# Editing a minibinder against a YbgC/FadM thioesterase

The target is a YbgC/FadM family acyl-CoA thioesterase from Rhodospirillaceae.

Target sequence: MYHSNYLNFAERARTEMVRTLGIRQSDLAAGGKGHAFAVRHMGVDFLKPARLDDLLEVETAVVEVGGASMELAQIISRLDDGAVLVRLQVRLAYISLADGKPARIPPGLKAPMQAPMQAKVNETNERL

Starting binder: GPTVIEFLVRGRPARAVIEPDGAATFAIPRPPASPDEPDEVRYRFYIARDRRQARRLLRFIRRRYLAR

This is the structural model for those sequences.
């Protein structure tokens, strides 16, 4: 499997994560026009190749939410045996499409993104 | 454009986005890992690159999450 396919899969998962969070937030429907999340940095570890017919799972977790940015961790694994194939760390910026400048993430969108993945583990990194 | 299907998995919103070429992404809410884990927005995303994979994935999703 080509490495660019993994990046496409990860992008789809991030898009759907943002969409699902926005659907739970009425403010996103009203305030989501004219803004977008843009990738500012991506780190990728290719650990194992996928086989031709592998079905894939992408897990996406919010690591940290800042005022105008957020950090995500993503894992792409093989469905059959759970083998981890790719790890990604992604930094997104929330930008105004009118001028391309960073904009503050609205509180109604920020709160669901800051919900702890595991409350007992690392709450000090989940703010803003 | 893509077809978006919204449905429930154990009372929580789930979504499938199906592209015109048959590729699909399923966003399925994760159950809490333990009784102590707070209810949170966590999703598993399953990716199918084409219609054949999408059909296999749909059967897996139905068995794993929708069969009852």
């Amino acid at each position: 499997m080509y490495h660019s396919n993994y990046l496409n899969f990860a992008e789809r998962a991030r898009t759907e994560m943002v969409r699902t969070l926005g659907i739970r937030q009425s403010d996103l429907a009203a305030g989501g026009k004219g803004h977008a999340f843009a990738v500012r940095h991506m780190g990728v570890d290719f650990l194992k190749p996928a086989r031709l017919d592998d079905l894939l799972e992408v897990e996406t977790a919010v690591v940290e939410v800042g005022g105008a940015s957020m950090e995500l961790a993503q894992i792409i694994s093989r469905l059959d045996d759970g083998a981890v194939l790719v790890r990604l760390q992604v930094r997104l910026a929330y930008i105004s499409l009118a001028d391309g400048k960073p904009a503050r993430i609205p509180p109604g969108l920020k709160a669901p993104m800051q919900a702890p993945m595991q409350a007992k583990v690392n709450e000090t990194n989940e703010r803003l | 454009g893509p077809t978006v299907i919204e449905f429930l998995v154990r009372g929580r919103p789930a979504r499938a986005v199906i592209e015109p070429d048959g590729a699909a992404t399923f966003a399925i809410p994760r159950p809490p890992a333990s009784p102590d884990e707070p209810d949170e927005v966590r999703y598993r995303f399953y990716i199918a690159r084409d219609r054949r994979q999408a059909r296999r994935l749909l059967r897996f999703i139905r068995r794993r999450y929708l069969a009852r």

None of these binders was made or tested, and all structures and binding effects are computed predictions.

## Strand 4 and its surroundings

The first candidate is Y46R+I47M, on the binder's strand 4. Y46 rests against target E57 and L79, while I47 touches target F9 and V58 and shares a backbone hydrogen bond with target L56. Note on Y46R+I47M: predicted binding goes down. No reliable pose emerges, so the new contacts are unknown and neither edit can be singled out. The starting binder remains the working design.

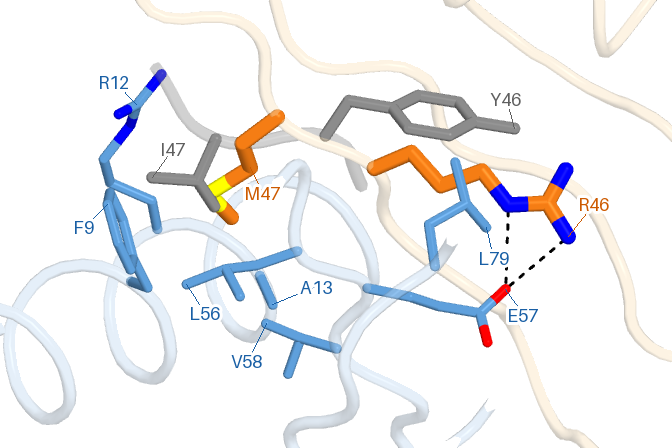
Y46R+I47M near target F9, E57, V58 and L79, with old side chains gray, new ones orange and target residues blue. Only one of the repeated predictions is pictured each time, with dashes for its possible hydrogen bonds; the text counts only contacts that most of the models share.

E37L alters a binder loop residue that only grazes target M117 and Q118. The variant is compared with the working design, and its predicted binding is about equivalent. Leucine merely brushes target P116, suggesting that the position is too peripheral to matter much. The edit is not kept.

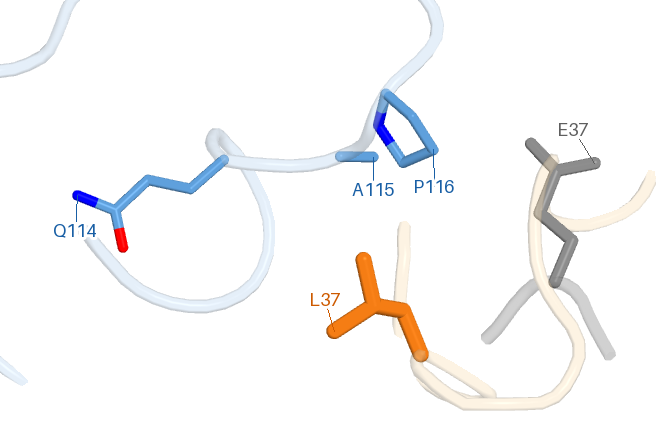
E37L with target Q114, A115 and P116.

R15E reverses a charge on binder strand 2. R15 forms a salt bridge with target E16 and lies against the like-charged target R19. R15E — predicted call: no real difference. Glutamate now pairs with target R19 and sits near target E16, so attraction and repulsion probably just trade places. The working design keeps R15.

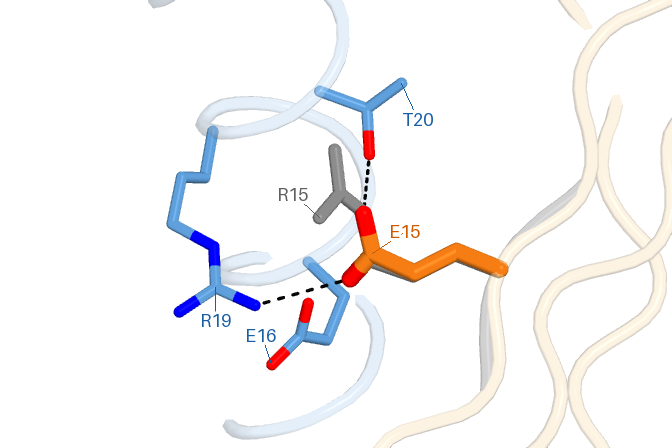
R15E with target E16, R19 and T20.

R44A trims a strand 4 arginine that leans on target E57 and forms a salt bridge with it. The change is predicted to help binding greatly, and it enters the working design. Alanine still touches target E57, and the pose shifts. Binder V41 gains a backbone hydrogen bond with target V62, binder P13 reaches target T20, and binder R30 pairs with target E57, while binder I47 loses its backbone bond to target L56. The bulky arginine may have prevented a better seating of the strand, at a cost its salt bridge could not repay.

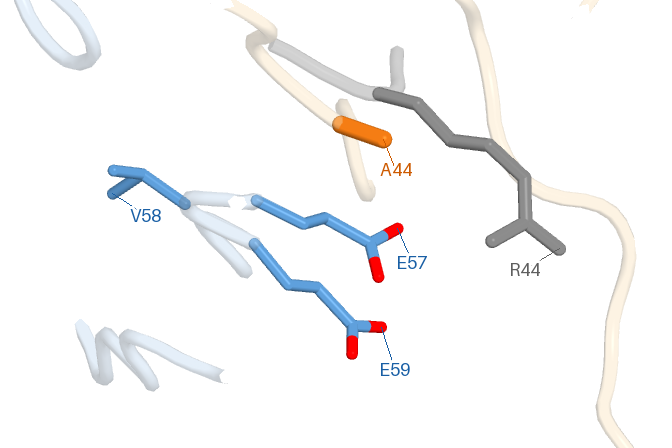
R44A with target E57, V58 and E59.

## Strands 2 and 4

R12K+P13L changes neighbors on binder strand 2. Binder R12 hydrogen-bonds to the backbone of target P116 and touches target M117, while binder P13 meets target T20. Note on R12K+P13L: predicted binding drops sharply. Neither new residue holds a steady contact, and in the shifted pose binder Y43 leaves target L21. Arginine's hydrogen bonding or proline's rigidity may have positioned this edge. Both edits are discarded.

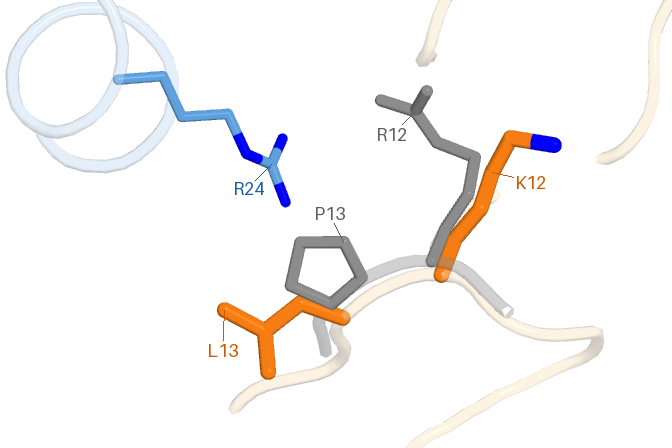
R12K+P13L with target R24.

Y46K replaces the binder tyrosine, which now hydrogen-bonds to target E57 as well as lying against it and target L79. Set against the working design, the variant is predicted to bind far worse, and it is dropped. Lysine touches the same residues and even forms a salt bridge with target E57. The contacts alone do not explain the loss, but a broad ring may cover this partly greasy surface better than a flexible cation, which would also fit the earlier Y46R pair.

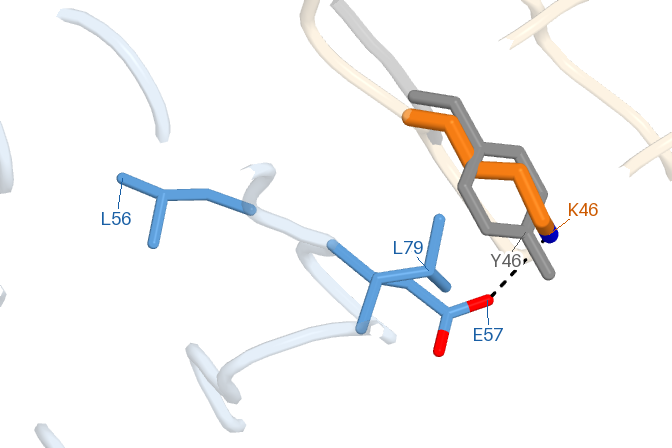
Y46K with target L56, E57 and L79.

P13T+V41F alters the binder proline beside target T20 and the strand 4 valine that contacts target V62 and M113. P13T+V41F — predicted call: worse. Neither replacement keeps a steady contact, and the backbone bond to target V62 disappears. Phenylalanine may be too large here, though the loss of proline could also be responsible. The pair is set aside.

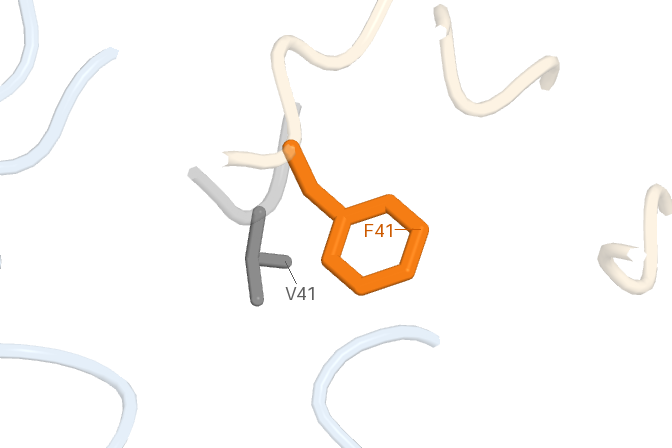
V41F, with no target residue close enough to draw.

R15D+Y65F changes binder R15, which lies along target E16, R19 and T20, and the helix residue Y65, which skims target E57. The change is predicted to hurt binding badly and is not kept. Aspartate pairs with target R19 near the like-charged target E16, and binder F65 makes no lasting contact. Since glutamate was tolerated in the starting binder, charge alone is an unlikely cause. Aspartate's shorter reach, the missing tyrosine hydroxyl or the altered pose since R44A could matter.

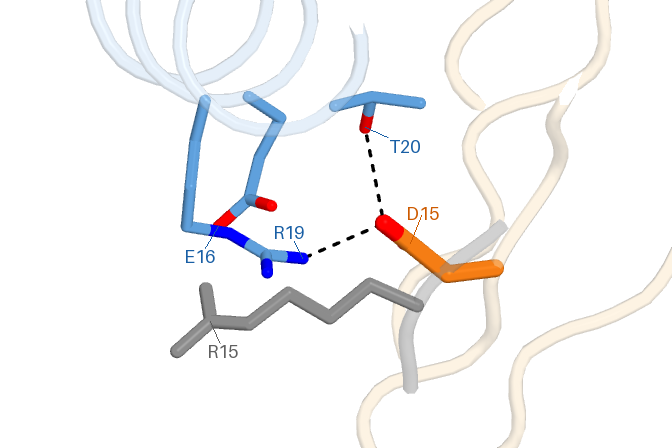
R15D with target E16, R19 and T20.

R42V replaces a strand 4 arginine that forms a salt bridge with target E59 and touches target A61. Note on R42V: predicted binding goes up, and the edit joins the working design. Valine nestles against both target residues, while binder I5 and F7 gain contact with target L128. Beta-branched side chains favor strands, so valine may steady the backbone while supplying a compact contact.

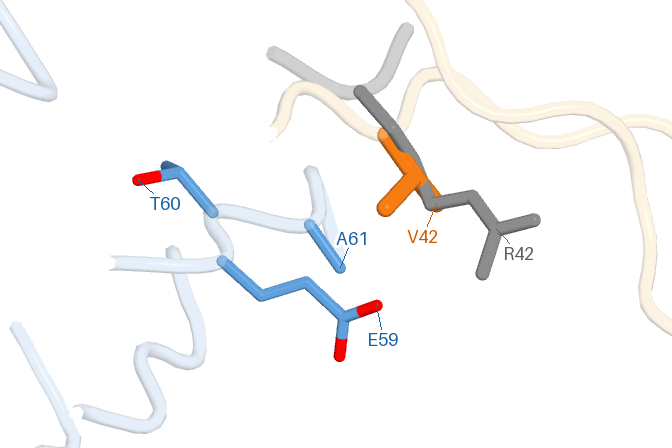
R42V with target E59, T60 and A61.

F45H changes the binder ring that sits against target R12, A13 and E16, at a position whose backbone bonds to target V58. Compared with the working design, the variant is predicted to bind worse. Histidine preserves the backbone bond and touches target A13 and E16, but loses target R12. The smaller, more polar ring probably fills this space less well, and F45 stays.

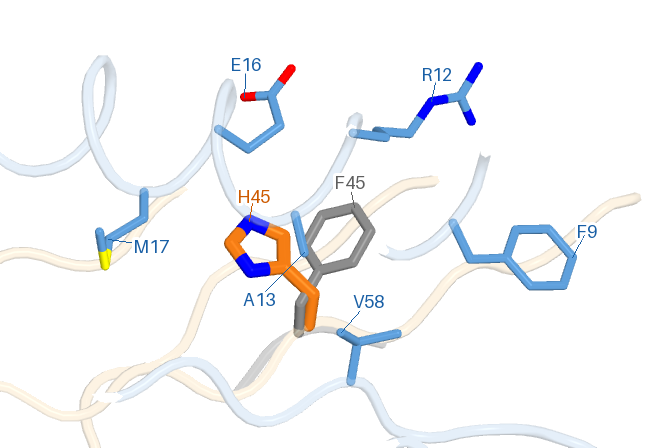
F45H with target R12, A13, E16 and V58.

## Loops and the face toward the target helix

A33R lengthens a binder loop residue that has no steady target contact. A33R — predicted call: far worse. Arginine reaches target E59 for a salt bridge, but the pose moves, pulling binder I5 and F7 off target L128 and binder P13 off target T20. The new ion pair seems a poor trade for that packing, and the edit is dropped.

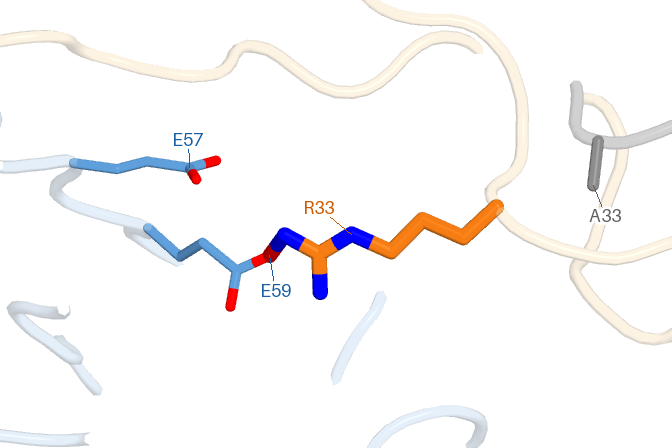
A33R with target E57 and E59.

G11P stiffens a binder loop where glycine lightly brushes target M117, Q118 and A119. The change is predicted to hurt binding and is left behind. Proline makes no steady contact. The turn may need backbone angles that glycine allows and proline forbids.

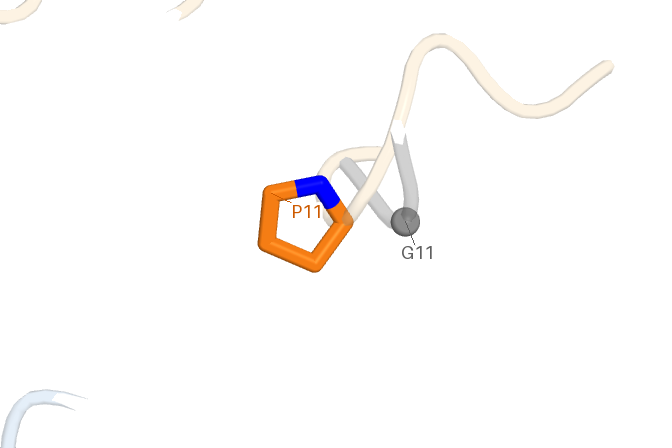
G11P, with no target residue close enough to draw.

A27R enlarges a binder strand 3 residue that just reaches target E16 and T20. Note on A27R: predicted binding falls steeply. Arginine presses against both and pairs with target E16, but also approaches the positive target R19. The pose shifts and the contacts with target L128 are lost. Crowding and repulsion plausibly outweigh the salt bridge, so alanine stays.

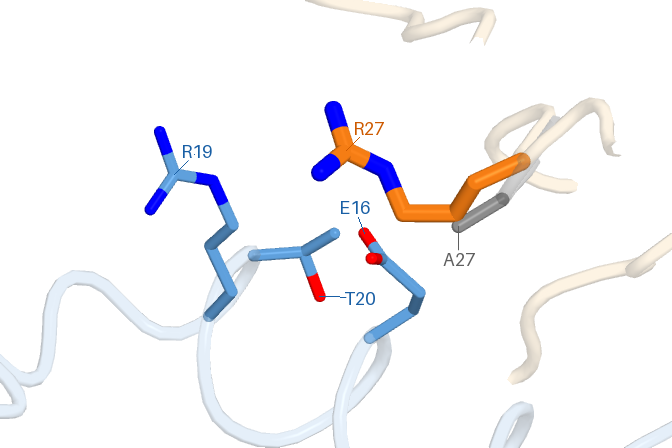
A27R with target E16, R19 and T20.

A14V+R15I puts branched, nonpolar residues on binder strand 2, where A14 grazes target T20 and R15 spans target E16, R19 and T20. Against the working design, the variant's predicted binding is far worse. Neither new residue holds the target, and the pose shifts. Isoleucine offers no charge to this charged patch, a likely cost, although valine may contribute too. Neither edit is kept.

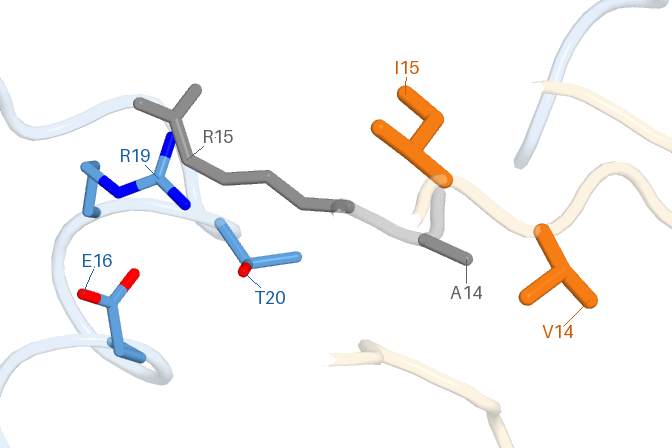
A14V+R15I with target E16, R19 and T20.

R15Y tests that binder arginine alone, replacing its salt bridge to target E16 and its reach across target R19 and T20. R15Y — predicted call: far worse. The variant has no trustworthy pose to inspect and is discarded. Taken together, the substitutions suggest that this position prefers a long, flexible, charged side chain.

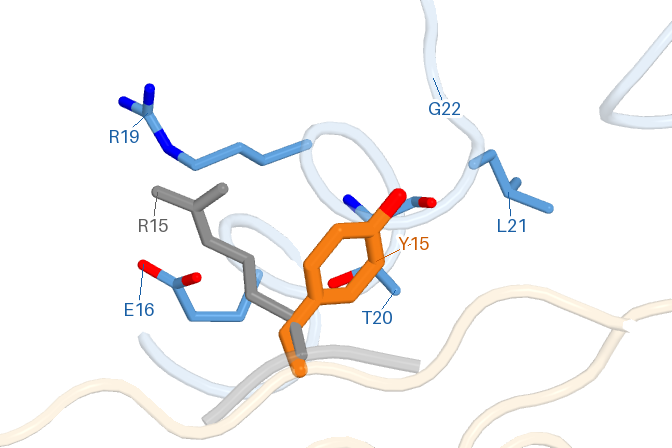
R15Y laid onto the earlier pose, with target E16, R19 and T20.

T25E+F26I alters binder strand 3, where T25 is in faint contact with target R12 and F26 has no steady partner on the target. The change is predicted to hurt binding and is not adopted. Glutamate forms a salt bridge with target R12, but the pose shifts and contacts with target L128 and T20 are lost. Binder I26 also stays clear of the target, so any effect it has may come through the binder's fold.

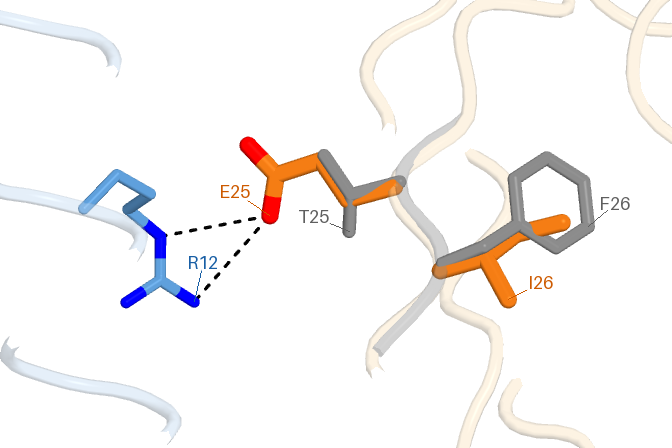
T25E+F26I with target R12.

## The paired strand and the rim

E6R+V41A combines edits on binder strands 1 and 4. E6 skims target T124 and N125, while V41 bonds to the backbone of target V62 and nestles among target V62, M113, Q114 and A115. Note on E6R+V41A: predicted binding goes down a long way. Arginine remains marginal, alanine loses steady contact, and the pose shifts. Removing the valine is the likelier cause, though it is not isolated. The pair is dropped.

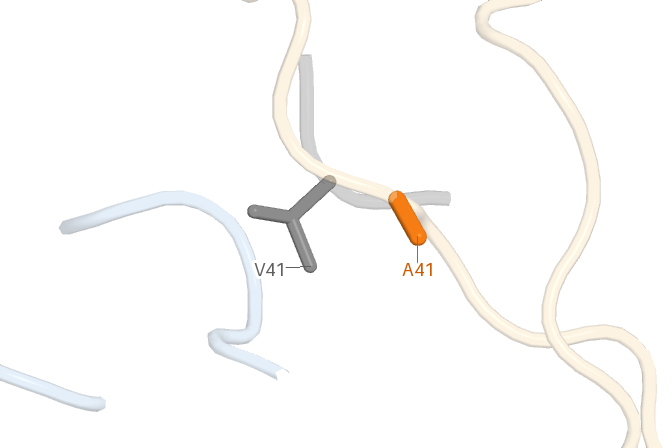
V41A, with no target residue close enough to draw.

T25S+A44K changes the binder threonine that grazes target R12 and the alanine resting on target E57. The variant is compared with the working design and predicted to bind better, so both edits are carried forward. Serine still only grazes target R12, while lysine lies across target E57 and E59 and forms salt bridges with both. Binder R52 and Q53 also engage target D53. Lysine's slimmer tip may fit where arginine's did not, but serine's share of the gain is unknown.

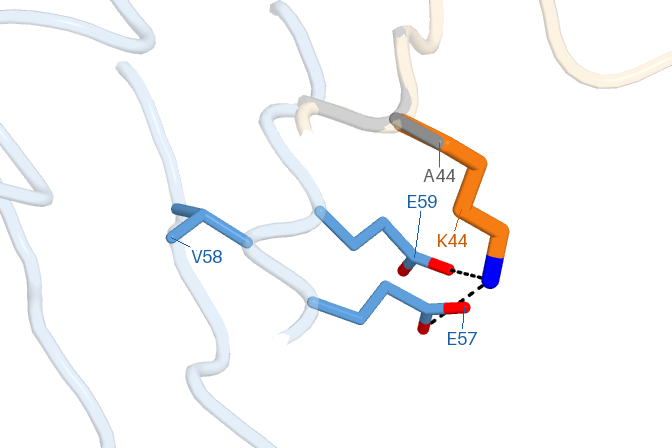
A44K with target E57, V58 and E59.

R30Q+R56N neutralizes the binder loop arginine paired with target E59 and the helix arginine that pairs with target D53 and D80 and touches target L55. R30Q+R56N — predicted call: no real difference. Both replacements lose steady contact, and binder K44 loses its bridge to target E59. These ion pairs may add little because water competes for the charges. The working design is unchanged.

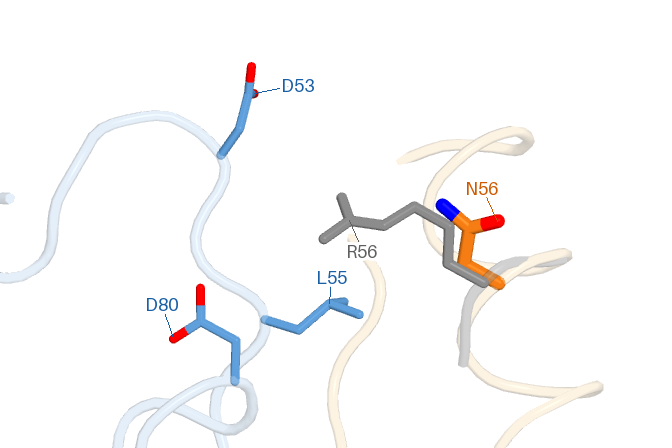
R56N with target D53, L55 and D80.

## The whole interface

The best design carries T25S+R42V+R44K. It has a confidently modelled interface and is predicted to bind far better than the starting binder.

Final binder: GPTVIEFLVRGRPARAVIEPDGAASFAIPRPPASPDEPDEVVYKFYIARDRRQARRLLRFIRRRYLAR

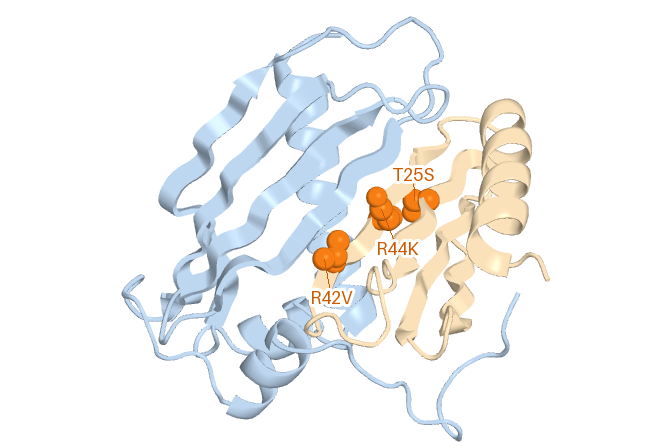
The final complex, with the target pale blue, the binder pale orange and the side chains that differ from the start as orange spheres.

The predictions favor an interface built on binder strand 4, with V41, Y43 and F45 bonding to the backbones of target V62, T60 and V58. They favor compact valines at binder positions 41 and 42, phenylalanine at 45 against the target helix, and tyrosine at 46 over target E57 and L79. At binder position 44, alanine fares much better than arginine, and lysine, tested alongside T25S, fares better still.

Facing target E16 and R19, binder position 15 appears to want a long, charged side chain. Binder G11 and A27 are best left small, and the R12–P13 pair intact.

The main thing to avoid is adding salt bridges at the expense of fit. New charges at binder positions 27, 33 and 46 all find partners yet sharply weaken predicted binding, while giving up salt bridges in R44A and R42V improves it.